Q: Which surface does this nanobody cover on its target, a tetracycline repressor-like C-terminal domain-containing protein from Aeromicrobium?

Target: MIDTAWDRLLDMIDHYADNPDRPVTVELEHTLAGLCVEAAREGSIDRELHMLATARWLSGLVAAHRVIRAMHPEVSPDDDLAVLRVIVTRWLHPARPGR

Starting nanobody: QVQLVESGGGLVQPGGSLRLSCAASGFNFDRASMNWYRQVPGQGLEWVTSIFYHNFTLYADSVKGRFTVSRDNPKSTVSLQMNSLKPEDTGVYYCMARDRANGGRRHWGQGTQVTVSS

A: It covers a mostly helical, aspartate-rich face running from Met1 to Arg22, with Asp78 and Arg85 alongside. The binder meets it with its CDR loops and framework residues Tyr37 and Trp47. Numbering is sequential along each chain. All structures and outcomes here are predictions, not measurements. Each mutant is compared with the template, the best design so far.

Q: Which direction does predicted binding move with F52I/R100Q?

A: Downward. In CDR2, Ile52 keeps Phe52's contact with target Asp11 and adds Arg8. In CDR3, Gln100 offers only hydrogen bonds where Arg100 forms salt bridges to target Asp11 and Asp14. Losing that charge without a substitute may be the cost, though binder Tyr53 also loses target Asp7. The starting design remains the template.

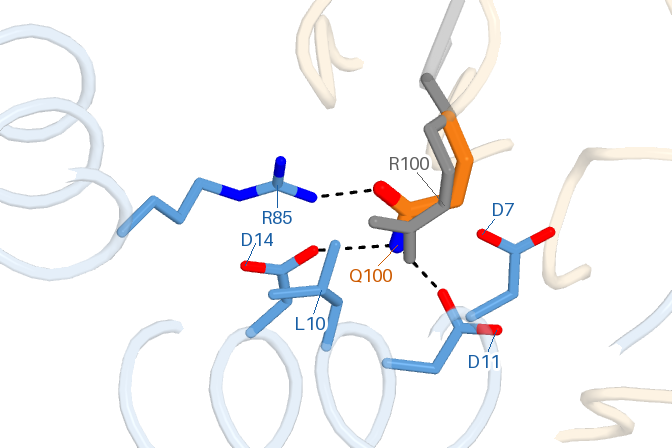
R100Q is shown near target Asp11, Asp14 and Arg85, with the old side chain gray, the new one orange and target residues blue. Each close-up shows one of several predicted models, with close polar atoms joined by dashes; the text goes by what most predictions agree on, which may be fewer bonds.

Q: Is Y53R/H54R expected to be favourable or unfavourable for binding?

A: Favourable, and it becomes the template. Tyr53 hydrogen-bonds to target Ile2 and Asp7, whereas Arg53 forms salt bridges with Asp7 and Asp11. His54 rests against target Asp3 and Arg8, while Arg54 only grazes Asp3. Positive charge in CDR2 plausibly suits this acidic patch, although the two replacements cannot be separated.

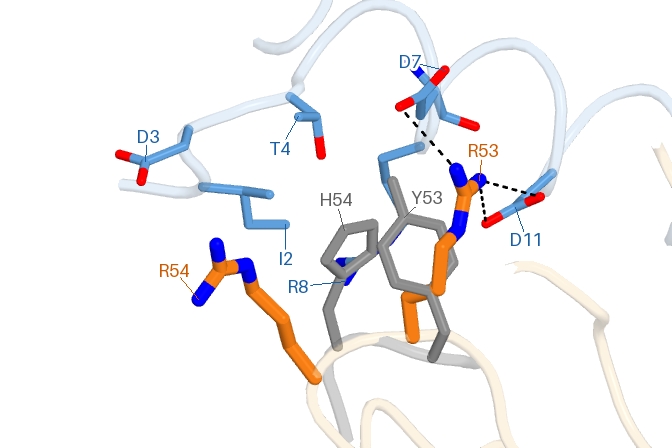
Y53R/H54R is shown with target Ile2, Asp3, Asp7, Arg8 and Asp11.

Q: Is R100M/G104R predicted to be deleterious to binding?

A: No, it is advantageous and is carried forward. Met100 gives up Arg100's salt bridge to target Asp11 and lies against Asp7. Gly104 has no steady contact, but Arg104 bridges to target Asp11 and Asp14, hydrogen-bonds to the Asp7 backbone, and touches Leu10 and the like-charged Arg85. The pair seems to move CDR3's charge to a better position.

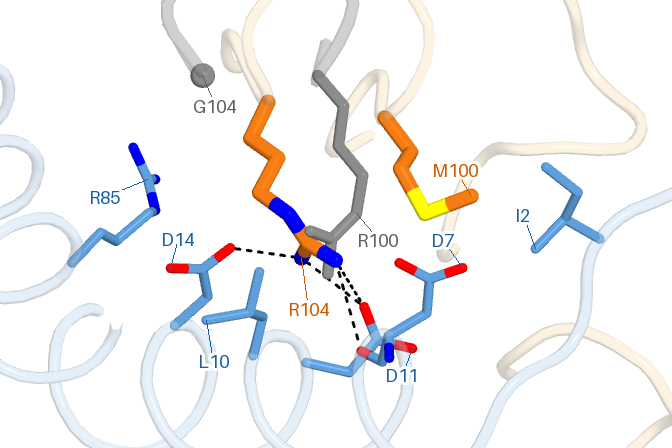
R100M/G104R is shown with target Asp7, Leu10, Asp11, Asp14 and Arg85.

Q: Rate R53E/R54Y as positive, negative or null for predicted affinity.

A: Negative, most likely. In the current template, Arg53 bridges to target Asp3 and Asp11 and hydrogen-bonds to the Ile2 backbone. Glu53 loses all this and puts a negative charge near Asp11. Tyr54 keeps the Asp3 contact and adds Arg8 and a hydrogen bond to Asp11, apparently too little to compensate.

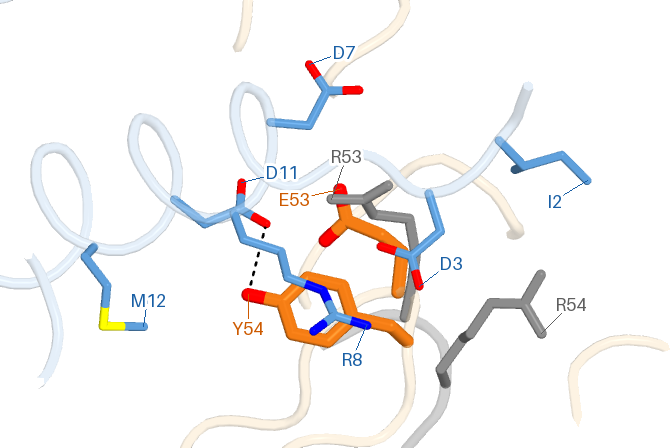
R53E/R54Y is shown with target Asp3, Arg8 and Asp11.

Q: Does R53S/R104P disrupt the modelled association with the target?

A: Yes, severely. Ser53 hydrogen-bonds to target Asp3 but cannot replace Arg53's salt bridges. Pro104 touches only target Leu81, abandoning Arg104's network around Asp7, Asp11 and Asp14. Both loops lose their charged link to Asp11, which probably matters, and proline may also constrain CDR3.

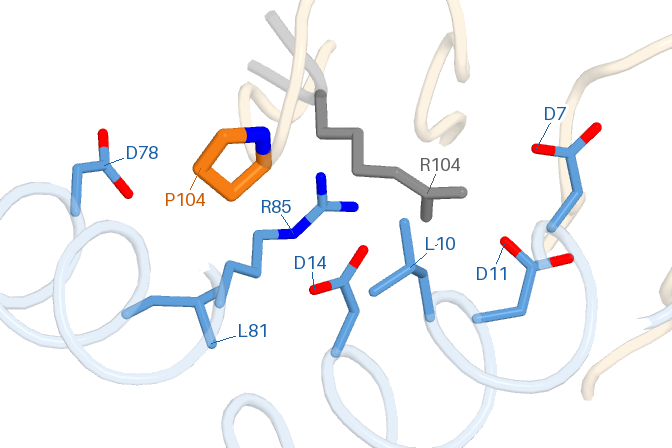
R104P is shown with target Asp11, Asp14, Leu81 and Arg85.

Q: Which way does computed binding go with R53P/R54D?

A: Downward. Pro53 merely brushes target Ile2 and Asp11, leaving none of Arg53's salt bridges. Asp54 trades the Asp3 contact for a salt bridge to target Arg8. That pairing is chemically sensible, but it seems not to repay the loss.

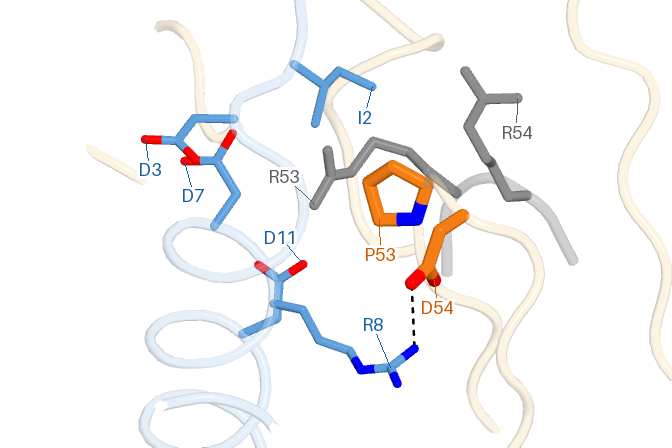
R53P/R54D is shown with target Ile2, Asp3, Arg8 and Asp11.

Q: State whether R98K/R104K is favourable or unfavourable in the predictions.

A: Strongly unfavourable. In CDR3, Lys98 keeps Arg98's salt bridge to target Asp18 but loses Asp14. Lys104 loses the bridges to Asp11 and Asp14 while staying near the positive Arg85. Charge is conserved, so arginine's reach and its flat guanidinium group, which can hydrogen-bond in several directions, may be what counts.

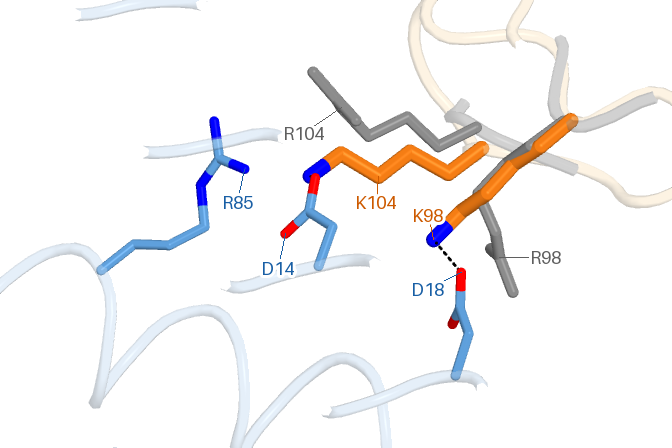
R98K/R104K is shown with target Asp14, Asp18 and Arg85, the old binder laid onto the new pose.

Q: Is F52Y/R104K deleterious to predicted binding?

A: Yes, markedly, and the binder shifts position. Phe52 lies against target Asp11 and Met12; Tyr52 keeps Asp11, loses Met12 and hydrogen-bonds to His15. Lys104 again misses the aspartates and sits against target Arg85. That recurring loss makes Lys104 a suspect, without clearing Tyr52.

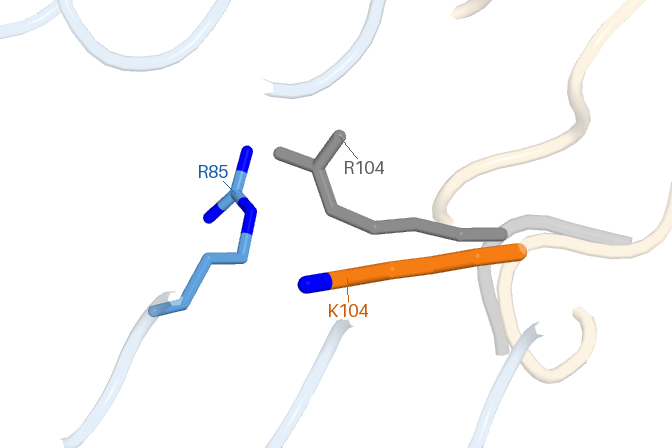
R104K is shown with target Arg85, the old binder laid onto the new pose.

Q: How does F52R/R106K rate for expected affinity: positive, negative or null?

A: Most likely negative, by a wide margin. Arg52 gains a salt bridge to target Asp11 but loses the greasy contact with Met12. In CDR3, Arg106 spans target Asp18 and Asp78, whereas Lys106 reaches only Asp18. Extra positive charge is therefore no guarantee, perhaps because binder Arg53 and Arg104 already serve Asp11.

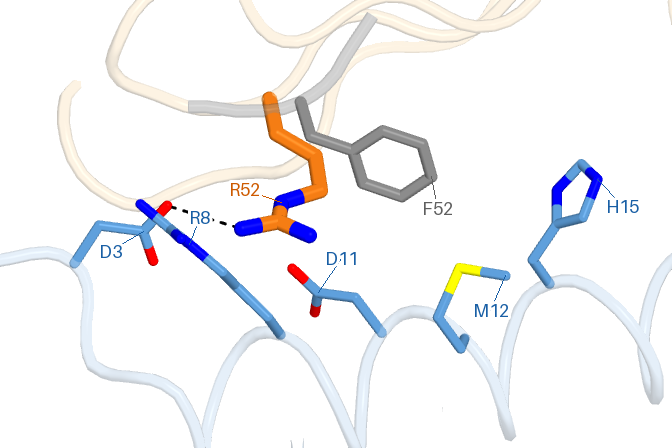
F52R is shown with target Asp11, Met12 and His15.

Q: Is R31I/R98Y predicted to disrupt association?

A: Yes, severely. The replacements remove Arg31's CDR1 contact with target Met1 and the charge Arg98 offers to Asp18. The mutant has no reliably predicted placement, so its contacts cannot explain the result.

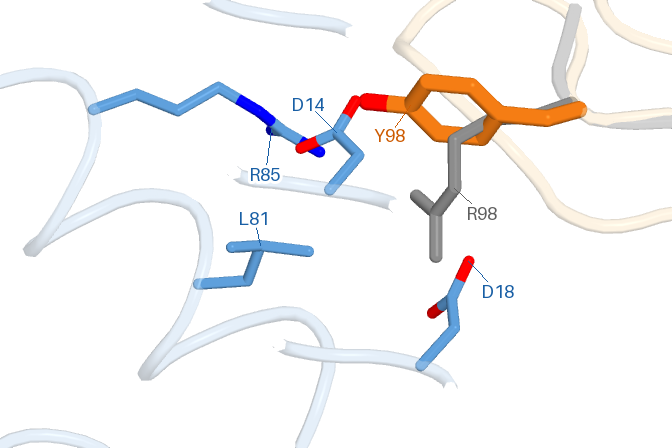
R98Y is shown with target Asp14, Asp18 and Arg85, the mutant laid onto the template's pose.

Q: In which direction does M100Y/R104H move modelled binding?

A: Sharply downward. Position 100 leaves target Asp7, and the new tyrosine hydrogen-bonds to Asp14. His104 retains only the contact with target Arg85. Shorter than arginine and mostly uncharged, histidine is probably unable to hold Asp11 and Asp14.

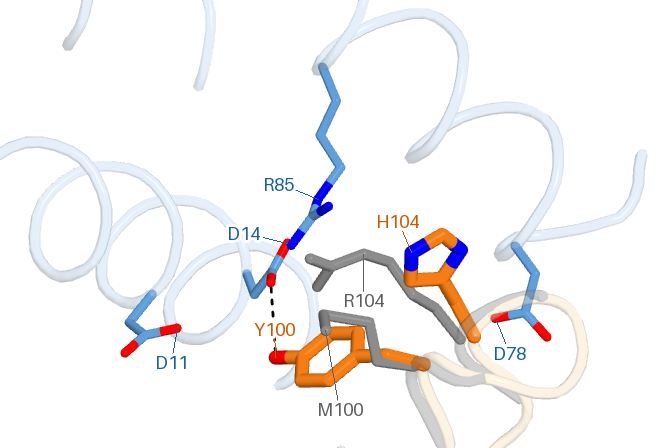
M100Y/R104H is shown with target Asp11, Asp14 and Arg85, the old binder laid onto the new pose.

Q: Does R98K/R106I look favourable or unfavourable for predicted binding?

A: Very unfavourable. Lys98 again holds target Asp18 without Asp14. Ile106 makes no lasting contact, forfeiting Arg106's bridges to Asp18 and Asp78, and a hydrophobic side chain has little to offer those carboxylates. Binder Arg104 also loses target Asp7 and Leu10, suggesting that the CDR3 contacts support one another.

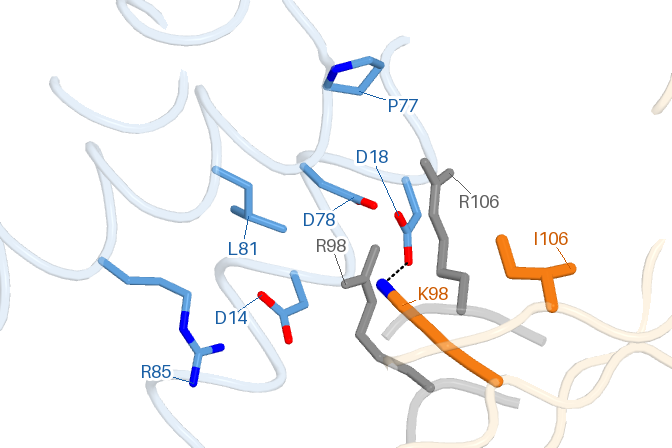
R98K/R106I is shown with target Asp14, Asp18 and Asp78.

Q: Is F52S/R54K expected to be deleterious to binding?

A: Yes, highly. Ser52 removes the ring that covers target Asp11 and Met12, and Lys54 replaces the arginine beside Asp3. Losing the ring may matter, but the placement is too uncertain to reveal any new contacts.

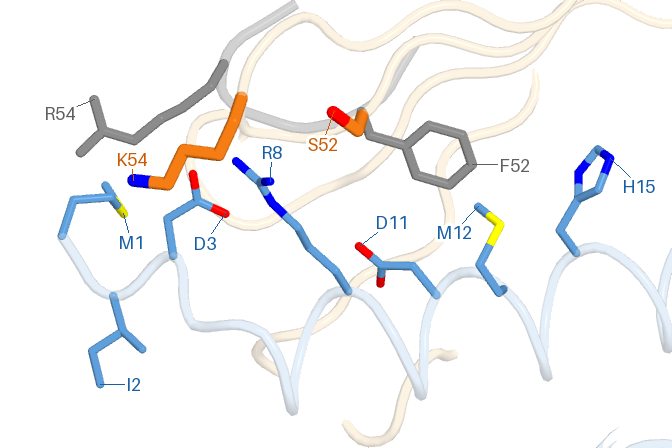
F52S/R54K is shown with target Asp3, Asp11 and Met12, the mutant laid onto the template's pose.

Q: Rate N55D as positive, negative or null for computed affinity.

A: Positive, most likely, and it becomes the template. Neither asparagine nor aspartate at this CDR2 position touches the target consistently, so contacts do not explain the gain. An effect on the loop's shape or charge balance is only a guess.

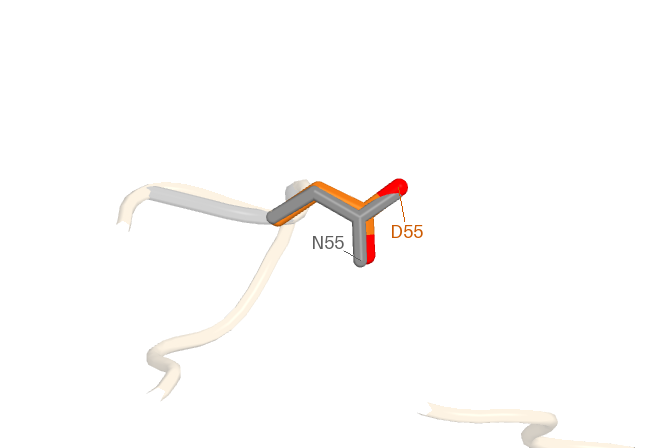
N55D is shown with no target residue close enough to draw.

Q: Does G103A disrupt predicted association?

A: No, association is essentially unaffected, and the template keeps glycine. Both residues only skim target Arg85, so this spot in CDR3 appears to tolerate a methyl group without profiting from it.

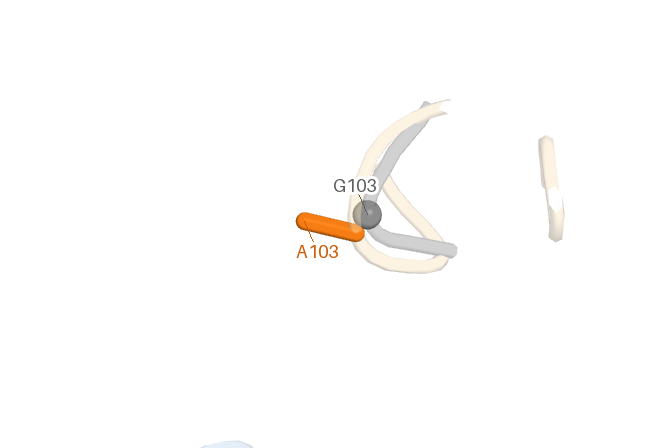
G103A is shown with no target residue close enough to draw.

Q: Where does R53Y/R98Y take predicted binding?

A: Far downward. Tyr53 leans on target Arg8 instead of bridging to Asp3 and Asp11. Tyr98 touches target Asp14, His15 and Asp18, but hydrogen bonds replace the salt bridge to Asp18. The binder shifts, and its Tyr37 loses target Asn19. Neutral rings seem poor substitutes for these arginines.

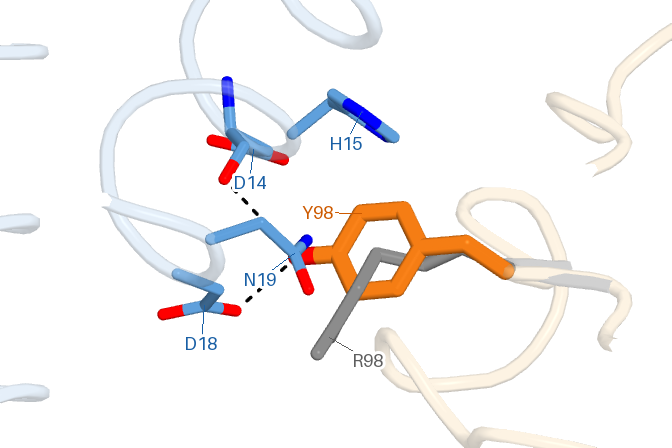
R53Y/R98Y is represented by R98Y with target Asp14, His15 and Asp18, the old binder laid onto the new pose.

Q: Which design is best overall?

A: The one carrying Y53R/H54R/N55D/R100M/G104R. It is predicted to bind far better than the start, with a confidently modelled interface.

Final nanobody: QVQLVESGGGLVQPGGSLRLSCAASGFNFDRASMNWYRQVPGQGLEWVTSIFRRDFTLYADSVKGRFTVSRDNPKSTVSLQMNSLKPEDTGVYYCMARDMANGRRRHWGQGTQVTVSS

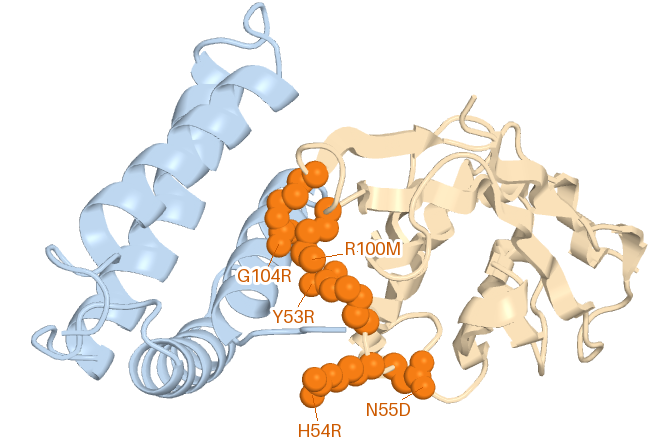
The final complex is shown with the target pale blue, the binder pale orange and the side chains that differ from the start as orange spheres.

Q: What does this target want from a binder?

A: The predictions favour arginines placed to meet its aspartates: binder Arg53 at Asp3 and Asp11, Arg104 at Asp11 and Asp14, Arg98 at Asp18, and Arg106 at Asp18 and Asp78. They also favour keeping Phe52, which joins Phe56 against target Met12, and placing aspartate at 55, for reasons unknown. Met100 serves when Arg104 supplies the charge. Binder Tyr37, Trp47 and Leu58 cover the target's His15, Asn19 and Arg22, though no mutant tests them.

The predictions disfavour mutants with lysine or neutral residues at 98, 104 or 106, acidic or neutral residues at 53, or a replacement for Phe52. Those replacements all come in pairs, so the overall pattern is firmer than the verdict on any single one.